Nanobody substitutions against a Fur family regulator

The starting design was a 119-residue nanobody (VHH), modelled with all three CDR loops and part of its framework against a ferric uptake regulator of the Fur family from Actinomycetota.

Target sequence: MQRMTRQRIAVTSLMESLDDFRSAQQLHDDLKERGDAVGLATVYRTLQSLADSGIVDVLRIEDENVYRMCKRTGHHHHLVCRNCGTTEELAGLEVEDWAKKIAREHGFVEVDHTLELFGLCANCAAE

Starting binder: QVQLVESGGGLVQAGGSLRLSCTASGRTSGIAPYAWFRQAPGKEREFLATVAWNGGGTYYMDSVKGRFTISRDKGKNTVYLQMDSLKPEDTAVYYCTAEKGFLNRKEYWGQGTQVTVSS

Predicted starting complex, target first:
């Protein structure tokens, strides 16, 4: 069992106060602004650890990883506005059933998948 | 593009309470999170609290935890800071902040509102 460090607590507490995905640099900037002296390298390592533990979600966009606290257990997917970062949680997707069927048909086990959708939200599209 | 206007500051005796408000106007779509900072004379700006706009999750610095409460009213584009059990050391200019954007986020600041706590 790994013990939570002060640095891990600082990062998770910050992220619990956020609605959207953020890069490690953005999270580091936020921590600095709050007076937390957590270095950028430590932020990266902490985020990777949290992602490996399933505590945060990770997305890849424009050659950057962005992170957010997981809001759901199990498989979940995101619909993200490319302009403002507004994110909707997606569940119950028919594609999940399709993926399970295809994996079974080919005899694969321990199958995993990723699916994320990117677009413009209604507010950004109307601008 | 976005303007933040604080109100509710003033003079209050130690042990008293004040409620600060911060109203956002302009192109406020996607503006979050909101936060409060303060700056006492001769000191650096100090982060106090933040609230997630949609999820409502909050975070407080230890110096104000239990005494200050941040909240929001999404219908009015307004964030509040309820300050209870005020002490003379809480005397400062209080600033509301918010962020907008995604990968290139821009930070907006209000003009500040003065809070003076007399002993």
């Amino acid at each position: 069992m790994q013990r939570m460090t002060r640095q891990r607590i600082a990062v998770t507490s910050l992220m619990e106060s956020l609605d959207d995905f953020r890069s490690a640099q953005q999270l580091h900037d936020d921590l600095k602004e709050r007076g937390d002296a957590v270095g950028l390298a430590t932020v990266y390592r902490t985020l990777q650890s949290l992602a490996d533990s399933g505590i945060v979600d990770v997305l890849r966009i424009e050659d950057e990883n962005v992170y957010r606290m997981c809001k759901r257990t199990g498989h979940h997917h995101h619909l993200v506005c490319r302009n403002c970062g507004t994110t909707e949680e997606l569940a119950g997707l028919e594609v999940e059933d399709w993926a399970k069927k295809i994996a079974r048909e080919h005899g694969f086990v321990e199958v995993d998948h990723t699916l994320e959708l990117f677009g413009l939200c209604a507010n950004c599209a109307a601008e | 593009q976005v303007q933040l206007v604080e109100s509710g500051g003033g003079l209050v005796q130690a042990g008293g309470s004040l409620r600060l408000s911060c109203t956002a106007s302009g192109r406020t779509s996607g503006i979050a999170p909101y936060a409060w900072f303060r700056q006492a004379p001769g000191k650096e700006r100090e982060f106090l609290a933040t609230v997630a706009w949609n999820g409502g999750g909050t975070y407080y610095m230890d110096s104000v935890k239990g005494r200050f409460t941040i909240s929001r009213d999404k219908g009015k584009n307004t964030v509040y800071l309820q300050m209870d059990s005020l002490k003379p050391e809480d005397t400062a200019v209080y600033y509301c902040t918010a962020e907008k954007g995604f990968l290139n986020r821009k930070e907006y600041w209000g003009q500040g509102t003065q809070v003076t706590v007399s002993s």

Nothing was measured in a lab: the structures and the effect of each substitution were all computed. Numbering is sequential along each chain and follows no antibody scheme.

In the binder's CDR1, Arg27 and Ser29 reached target Glu127 and Asn123, and Pro33 rested on target Leu18. CDR2 ran along target Ser17 to Asp19, hydrogen bonding through its backbone, while framework Phe37 and Phe47 leaned on Glu33 and Arg34 in a target helix. In CDR3, Phe102 lay among target Phe21, Ile61, Val80, Arg82, Cys84 and Gly85, and Glu99 and Arg105 formed salt bridges with target Arg22 and Asp20, respectively. Each mutant was made from, and compared with, the best binder so far, called the template.

1. The first mutant had tyrosine in place of Leu103, a CDR3 residue that lay against target Glu62. When this substitution was introduced into the template, predicted binding was greatly weakened. The mutant could not be placed reliably on the target, so its contacts were unknown. A rigid aromatic ring may have fitted poorly where the smaller, branched leucine had sat. The starting design remained the template.

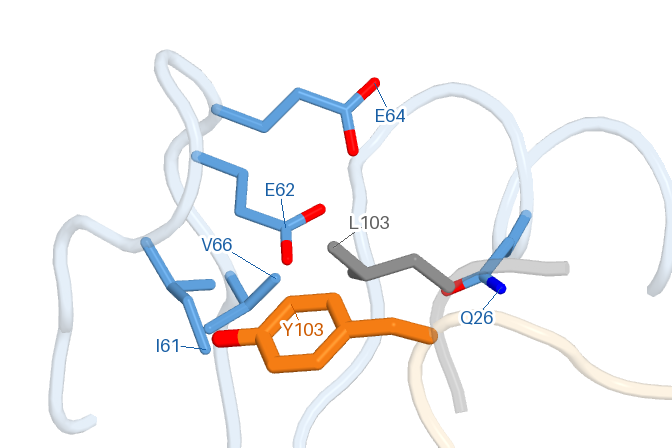
Tyrosine (orange) in place of binder Leu103 (gray), with target residues in blue, including Ile61, Glu62 and Glu64. In every panel, a dashed line is a polar contact in that particular model; some don't hold up in repeat predictions, and the text doesn't count them.

2. The change was threonine in place of Gly57, in CDR2, where the glycine only grazed target Glu16 and Ser17. The predicted effect was a tighter hold on the target. Thr57 rested against target Ser17, and giving this position a small side chain probably extended the contact surface. Elsewhere, binder Ser29 traded its hydrogen bond with target Asn123 for one with Glu127, binder Ala52 shifted from target Leu18 to Asp19, and binder Pro33 eased away from Leu18. This mutant became the template.

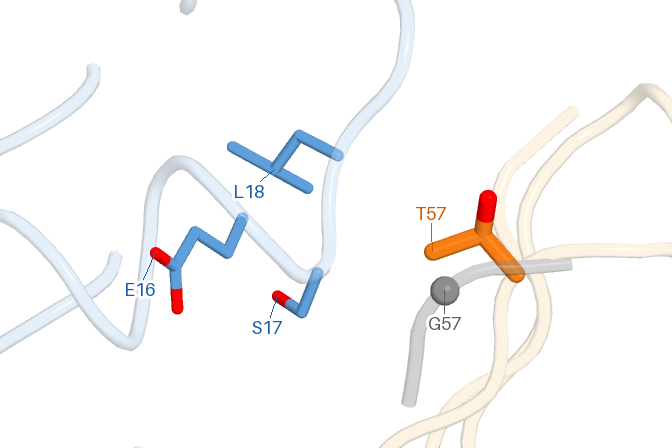
Threonine in place of binder Gly57, beside target Glu16, Ser17 and Leu18.

3. Asparagine was put in place of Gly55, a CDR2 residue that had no consistent contact with the target in this template. Modelled engagement of the target intensified. Asn55 lay against target Asp19 and made a backbone hydrogen bond to it, as the glycine had in the starting design. The added side chain may have steadied this part of CDR2 on the target loop. The substitution was carried forward alongside Thr57.

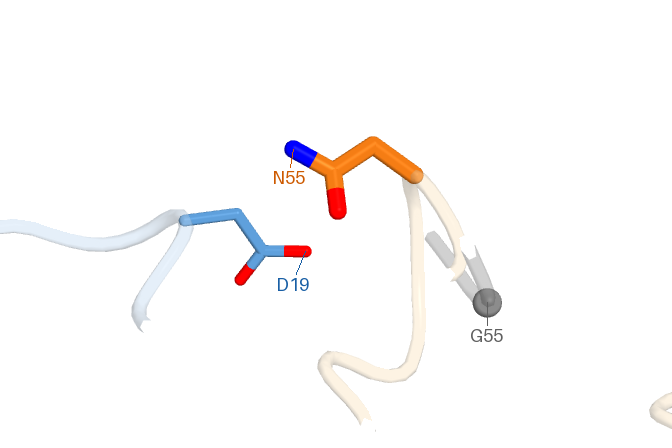
Asparagine in place of binder Gly55, with target Asp19.

4. Next came isoleucine in place of Phe102, the CDR3 residue that nestled among target Phe21, Val80, Arg82, Cys84 and Gly85 and made a backbone hydrogen bond to Gln26. Relative to the template, predicted affinity was sharply lowered, and no dependable binding arrangement emerged. Isoleucine is also hydrophobic, but it probably could not cover this patch as a broad, flat ring did. Phe102 was kept.

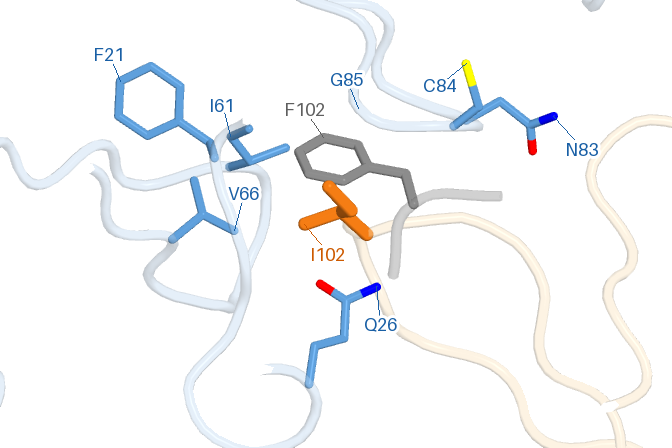
Isoleucine in place of binder Phe102, with target Phe21, Ile61, Val66 and Cys84 among the residues shown.

5. This mutant carried alanine in place of Pro33, in CDR1, which by then only brushed target Leu18 and Arg22. In the model, the substitution appeared to leave the binder far worse at binding the target. Its position was too uncertain to read contacts from. Alanine may have supplied too little nonpolar bulk beside target Leu18, although proline's faint contacts did not account for so large a loss. The template was unchanged.

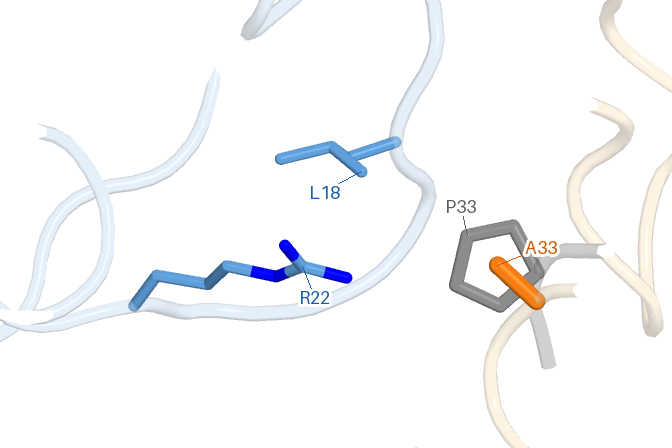
Alanine in place of binder Pro33, near target Leu18 and Arg22.

6. Asparagine was tried in place of Ala52, which sat against target Asp19 from within CDR2. There was reason to expect much weaker binding from this substitution. The prediction settled on no clear complex. With the neighbouring binder backbone running so close to the target, a larger, polar side chain may have had no room. Ala52 stayed.

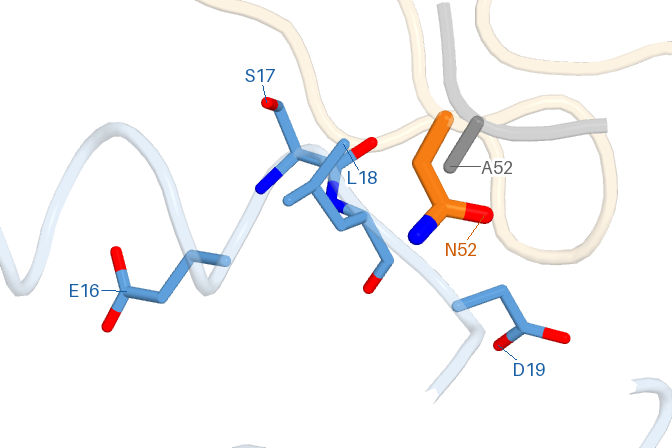
Asparagine in place of binder Ala52, alongside target Glu16 to Asp19.

7. Aspartate went in place of Pro33, the CDR1 residue lightly touching target Leu18 and Arg22. When it was introduced into the template, computed binding was severely weakened, and the binder had no trustworthy placement. Although the target arginine offered an opposite charge, the cost of stripping water from a carboxylate beside a leucine may have outweighed any attraction. The mutant was set aside.

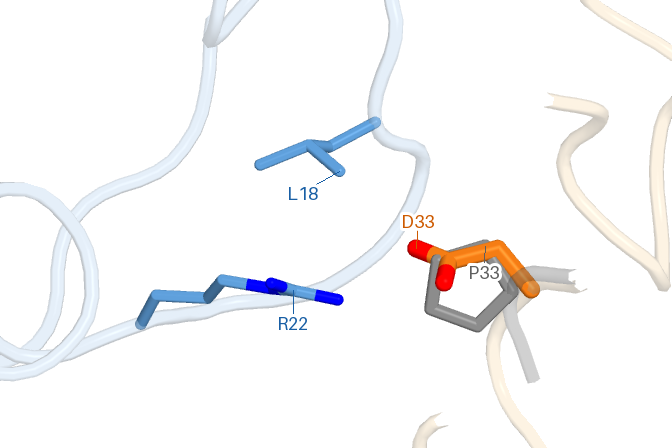
Aspartate in place of binder Pro33, with target Leu18 and Arg22.

8. The change was phenylalanine in place of Leu103, which in this template touched both Ile61 and Glu62 of the target. The predicted effect was a far looser hold, with no well-defined complex. Phenylalanine lacks tyrosine's hydroxyl yet fared similarly, which suggested that the aromatic ring itself was the difficulty at this CDR3 position. Leu103 was retained.

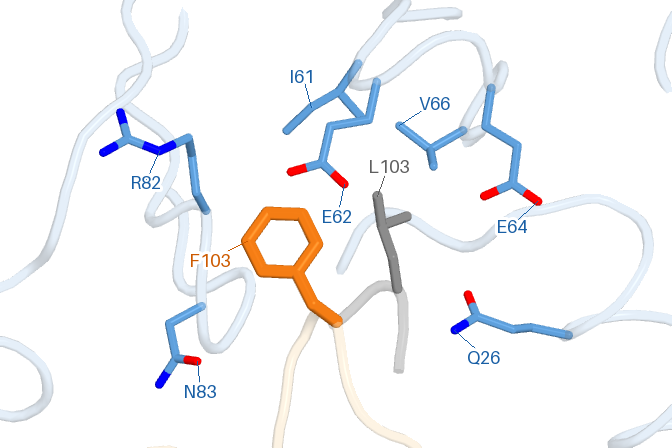
Phenylalanine in place of binder Leu103, with target residues including Ile61, Glu62, Val66 and Arg82.

9. Leucine was put in place of Phe102, whose ring lay between target Phe21 and the segment from Val80 to Gly85. Modelled engagement of the target waned steeply, leaving the new contacts unresolved. Leucine branches farther from the backbone than isoleucine, but neither stood in for phenylalanine. The patch therefore seemed to need the ring's size or flatness as well as its hydrophobicity. The template stood.

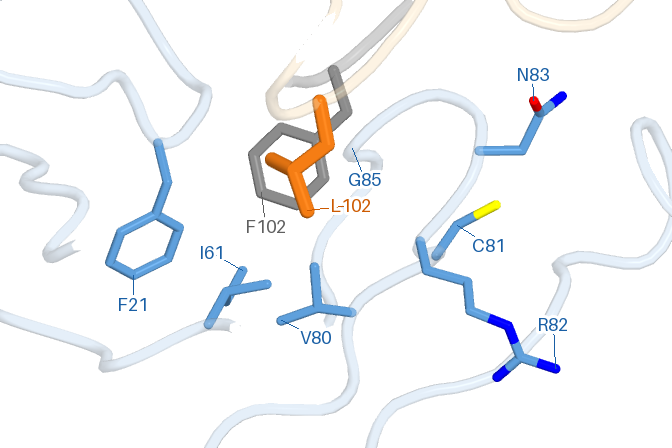
Leucine in place of binder Phe102, with target Phe21, Val80, Arg82 and Gly85 among those drawn.

10. Next came arginine in place of Glu99, a CDR3 residue that formed a salt bridge with target Arg22 but sat near the like charges of target Asp30 and Glu33. Relative to the template, predicted affinity was neither appreciably raised nor lowered. Arg99 bridged to Asp30 and Glu33 and now faced the like charge of Arg22, so attraction and repulsion may simply have traded places. Binder Arg105 also left target Asp20 for Asp30 and the Gln26 backbone, and binder Asn54 gained a hydrogen bond to target Thr86. The template kept Glu99.

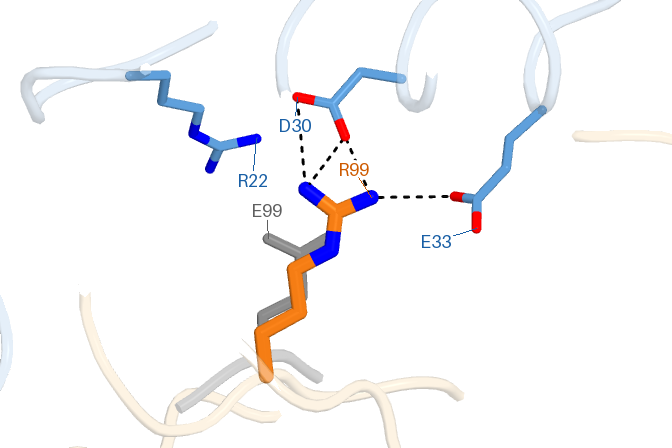
Arginine in place of binder Glu99, with target Arg22, Asp30 and Glu33.

11. This mutant had glutamate in place of Pro33, at the edge of contact with target Leu18 and Arg22. In the model, it appeared to leave the binder much worse at binding the target, and no reliable docking was found. The longer reach did not rescue an acidic side chain, perhaps because the charge still fell in partly nonpolar surroundings. It was not carried forward.

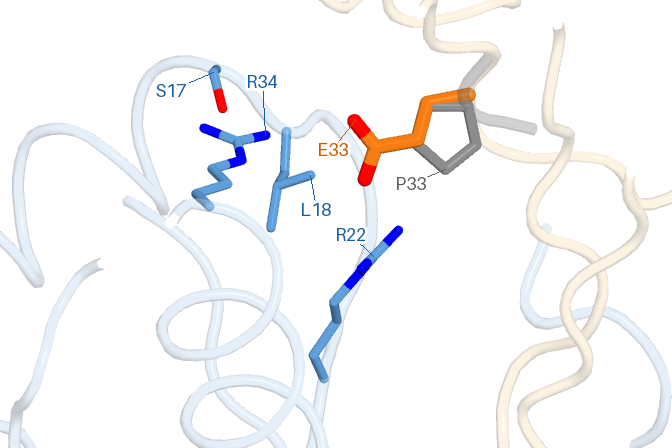
Glutamate in place of binder Pro33, with target Ser17, Leu18, Arg22 and Arg34.

12. Serine was tried in place of Pro33, which made only glancing contact with target Leu18 and Arg22. There was reason to expect that it made binding far weaker, and the bound arrangement was again uncertain. Since serine is neutral, charge alone could not explain the losses here. Like alanine, it may have removed proline's rigidity and nonpolar surface while offering little in return. The template did not change.

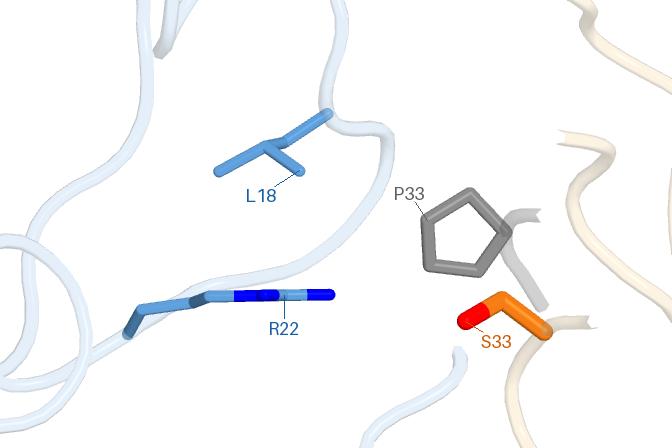
Serine in place of binder Pro33, near target Leu18 and Arg22.

13. Leucine went in place of Pro33, which still only skimmed target Leu18 and Arg22. When it was introduced into the template, predicted binding was improved. Leu33 settled against target Leu18, while binder Arg105 exchanged its salt bridge with target Asp20 for one with Asp30 and hydrogen bonded to the target's Gln26 backbone. Proline's ring was evidently dispensable, and enough hydrophobic bulk to reach Leu18 was probably what mattered. Leu33 joined Asn55 and Thr57 in the template.

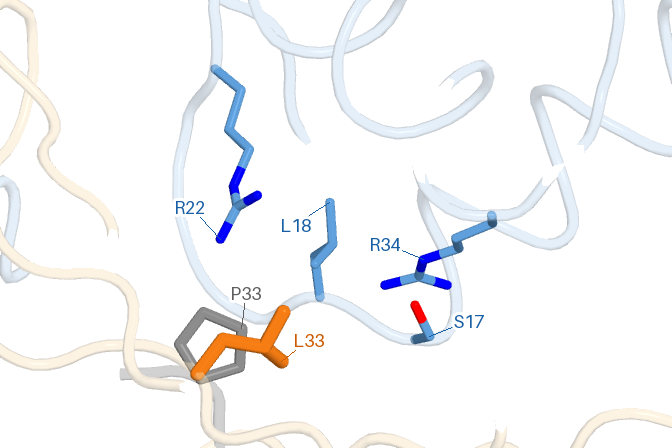
Leucine in place of binder Pro33, with target Ser17, Leu18, Arg22 and Arg34.

14. The change was proline in place of Gly101, a CDR3 residue in faint contact with target Asn83 and Cys84. The computed effect was a much looser hold, without a credible placement on the target. Glycine permits backbone angles that proline forbids, so the substitution may have distorted the loop that presented the binder's adjacent Phe102. Gly101 was kept.

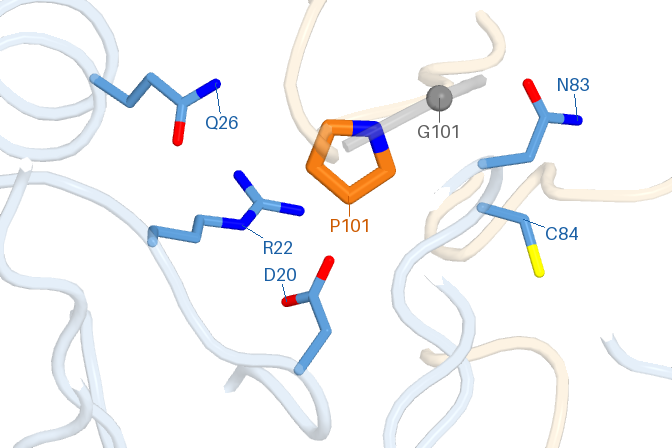
Proline in place of binder Gly101, with target Asp20, Arg22, Gln26, Asn83 and Cys84.

15. Phenylalanine in place of Leu103 was tried again, now in the template carrying Leu33, where Leu103 still rested on target Ile61 and Glu62. Predicted engagement of the target waned drastically, and no contacts could be assigned with confidence. The change in CDR1 had apparently done nothing to accommodate a ring at this CDR3 site. Leu103 stayed.

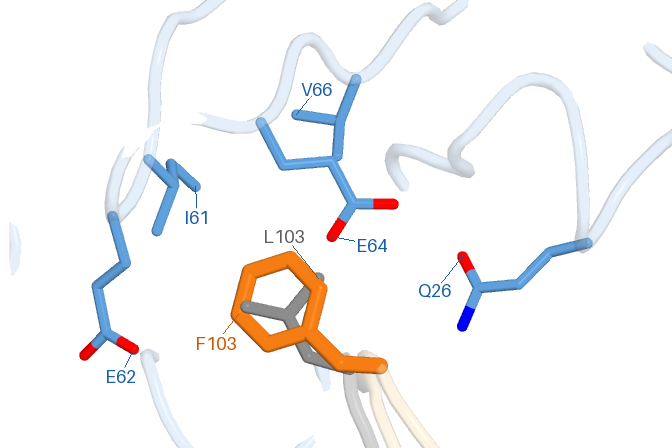
Phenylalanine in place of binder Leu103, with target Gln26, Ile61, Glu62, Glu64 and Val66.

16. Next came valine in place of Arg105, in CDR3. Though close to the like charge of target Arg22, the arginine lay along target Gln26, hydrogen bonded to its backbone and formed a salt bridge with Asp30. Relative to the template, predicted affinity was greatly lowered. The binder was modelled in a different position, with Val105 scarcely reaching target Arg3, Gln7, Ala37 and Gly39. A short, uncharged side chain could not make arginine's polar links, which had probably helped anchor the loop. Arg105 was retained.

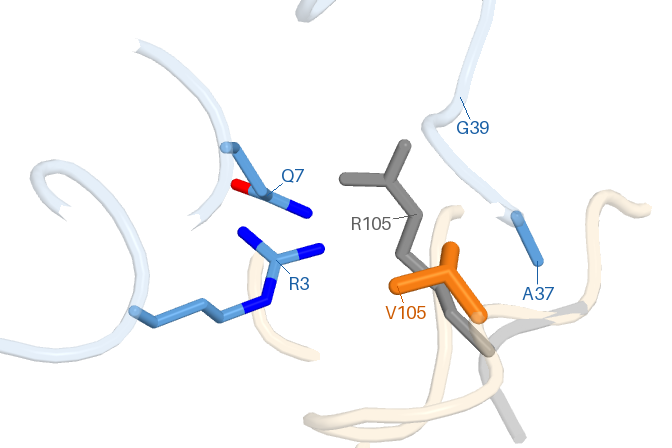
Valine in place of binder Arg105, with target Arg3, Gln7, Ala37 and Gly39.

17. This mutant carried aspartate in place of Gly30, a CDR1 residue that just reached target Cys84. In the model, it appeared to leave the binder far worse at binding the target, with no definite bound position. The glycine's slight contact did not explain this, though the loop may have needed its flexibility or small size. The mutant was dropped.

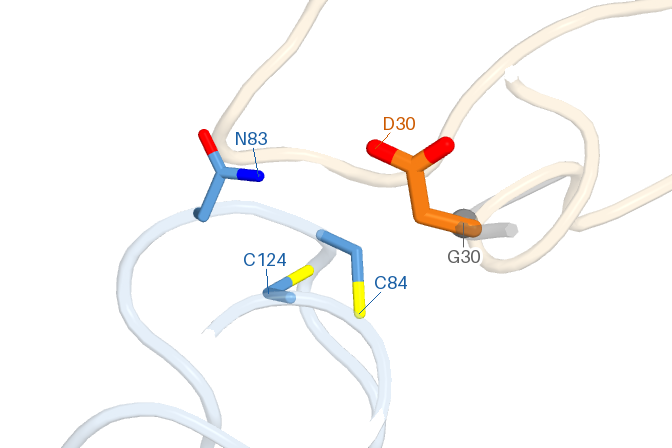
Aspartate in place of binder Gly30, with target Asn83, Cys84 and Cys124.

18. Phenylalanine was put in place of Asn54, a CDR2 residue that made a backbone hydrogen bond to target Asp19. There was reason to expect much weaker binding. Phe54 lay against target Thr86 and Cys121, binder Ala32 met target Cys84, and binder Thr50 hydrogen bonded to the target's Ser17 backbone. Binder Asn55 gained a different hydrogen bond to target Asp19 but lost its backbone bond and close packing there, and binder Leu33 came off target Leu18. The ring may have drawn the loops out of their earlier fit, at a cost the new contacts did not repay. Asn54 was kept.

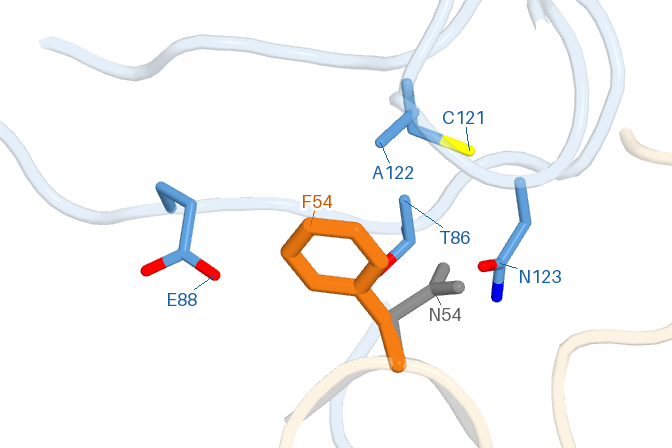
Phenylalanine in place of binder Asn54, with target residues including Thr86, Glu88 and Cys121.

The best design overall was mutant 13, with leucine in place of Pro33, asparagine in place of Gly55 and threonine in place of Gly57. It was predicted to bind far better than the starting design, with moderate confidence in the modelled interface.

Final binder: QVQLVESGGGLVQAGGSLRLSCTASGRTSGIALYAWFRQAPGKEREFLATVAWNNGTTYYMDSVKGRFTISRDKGKNTVYLQMDSLKPEDTAVYYCTAEKGFLNRKEYWGQGTQVTVSS

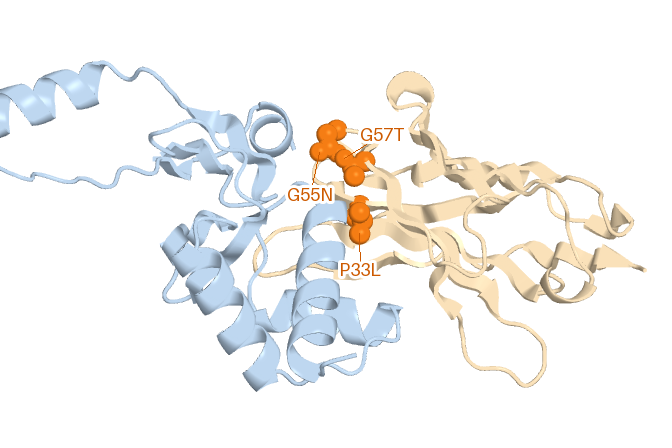
The whole final complex, with the target in pale blue, the binder in pale orange and the side chains that differ from the start as orange spheres.

Against this target, the predictions favored a CDR3 with an aromatic ring at 102, covering target Phe21, Val66, Val80 and the loop around Cys84. They favored flanking it with glycine at 101 and with leucine at 103, against target Ile61 and Glu62, and keeping a long, basic side chain at 105 to reach target Gln26 and Asp30. Binder position 99 faced mixed charges and accepted glutamate or arginine about equally.

Along target Ser17 to Asp19, the predictions favored modest additions to the binder: a hydrophobic leucine at 33 for Leu18, asparagine at 55 for Asp19 and threonine at 57 for Ser17, with CDR2's backbone hydrogen bonds to Asp19 preserved. The binder substitutions they disfavored were small or acidic residues at 33, aliphatic residues at 102, aromatic rings at 54 or 103, valine at 105, proline at 101, asparagine at 52 and aspartate at 30.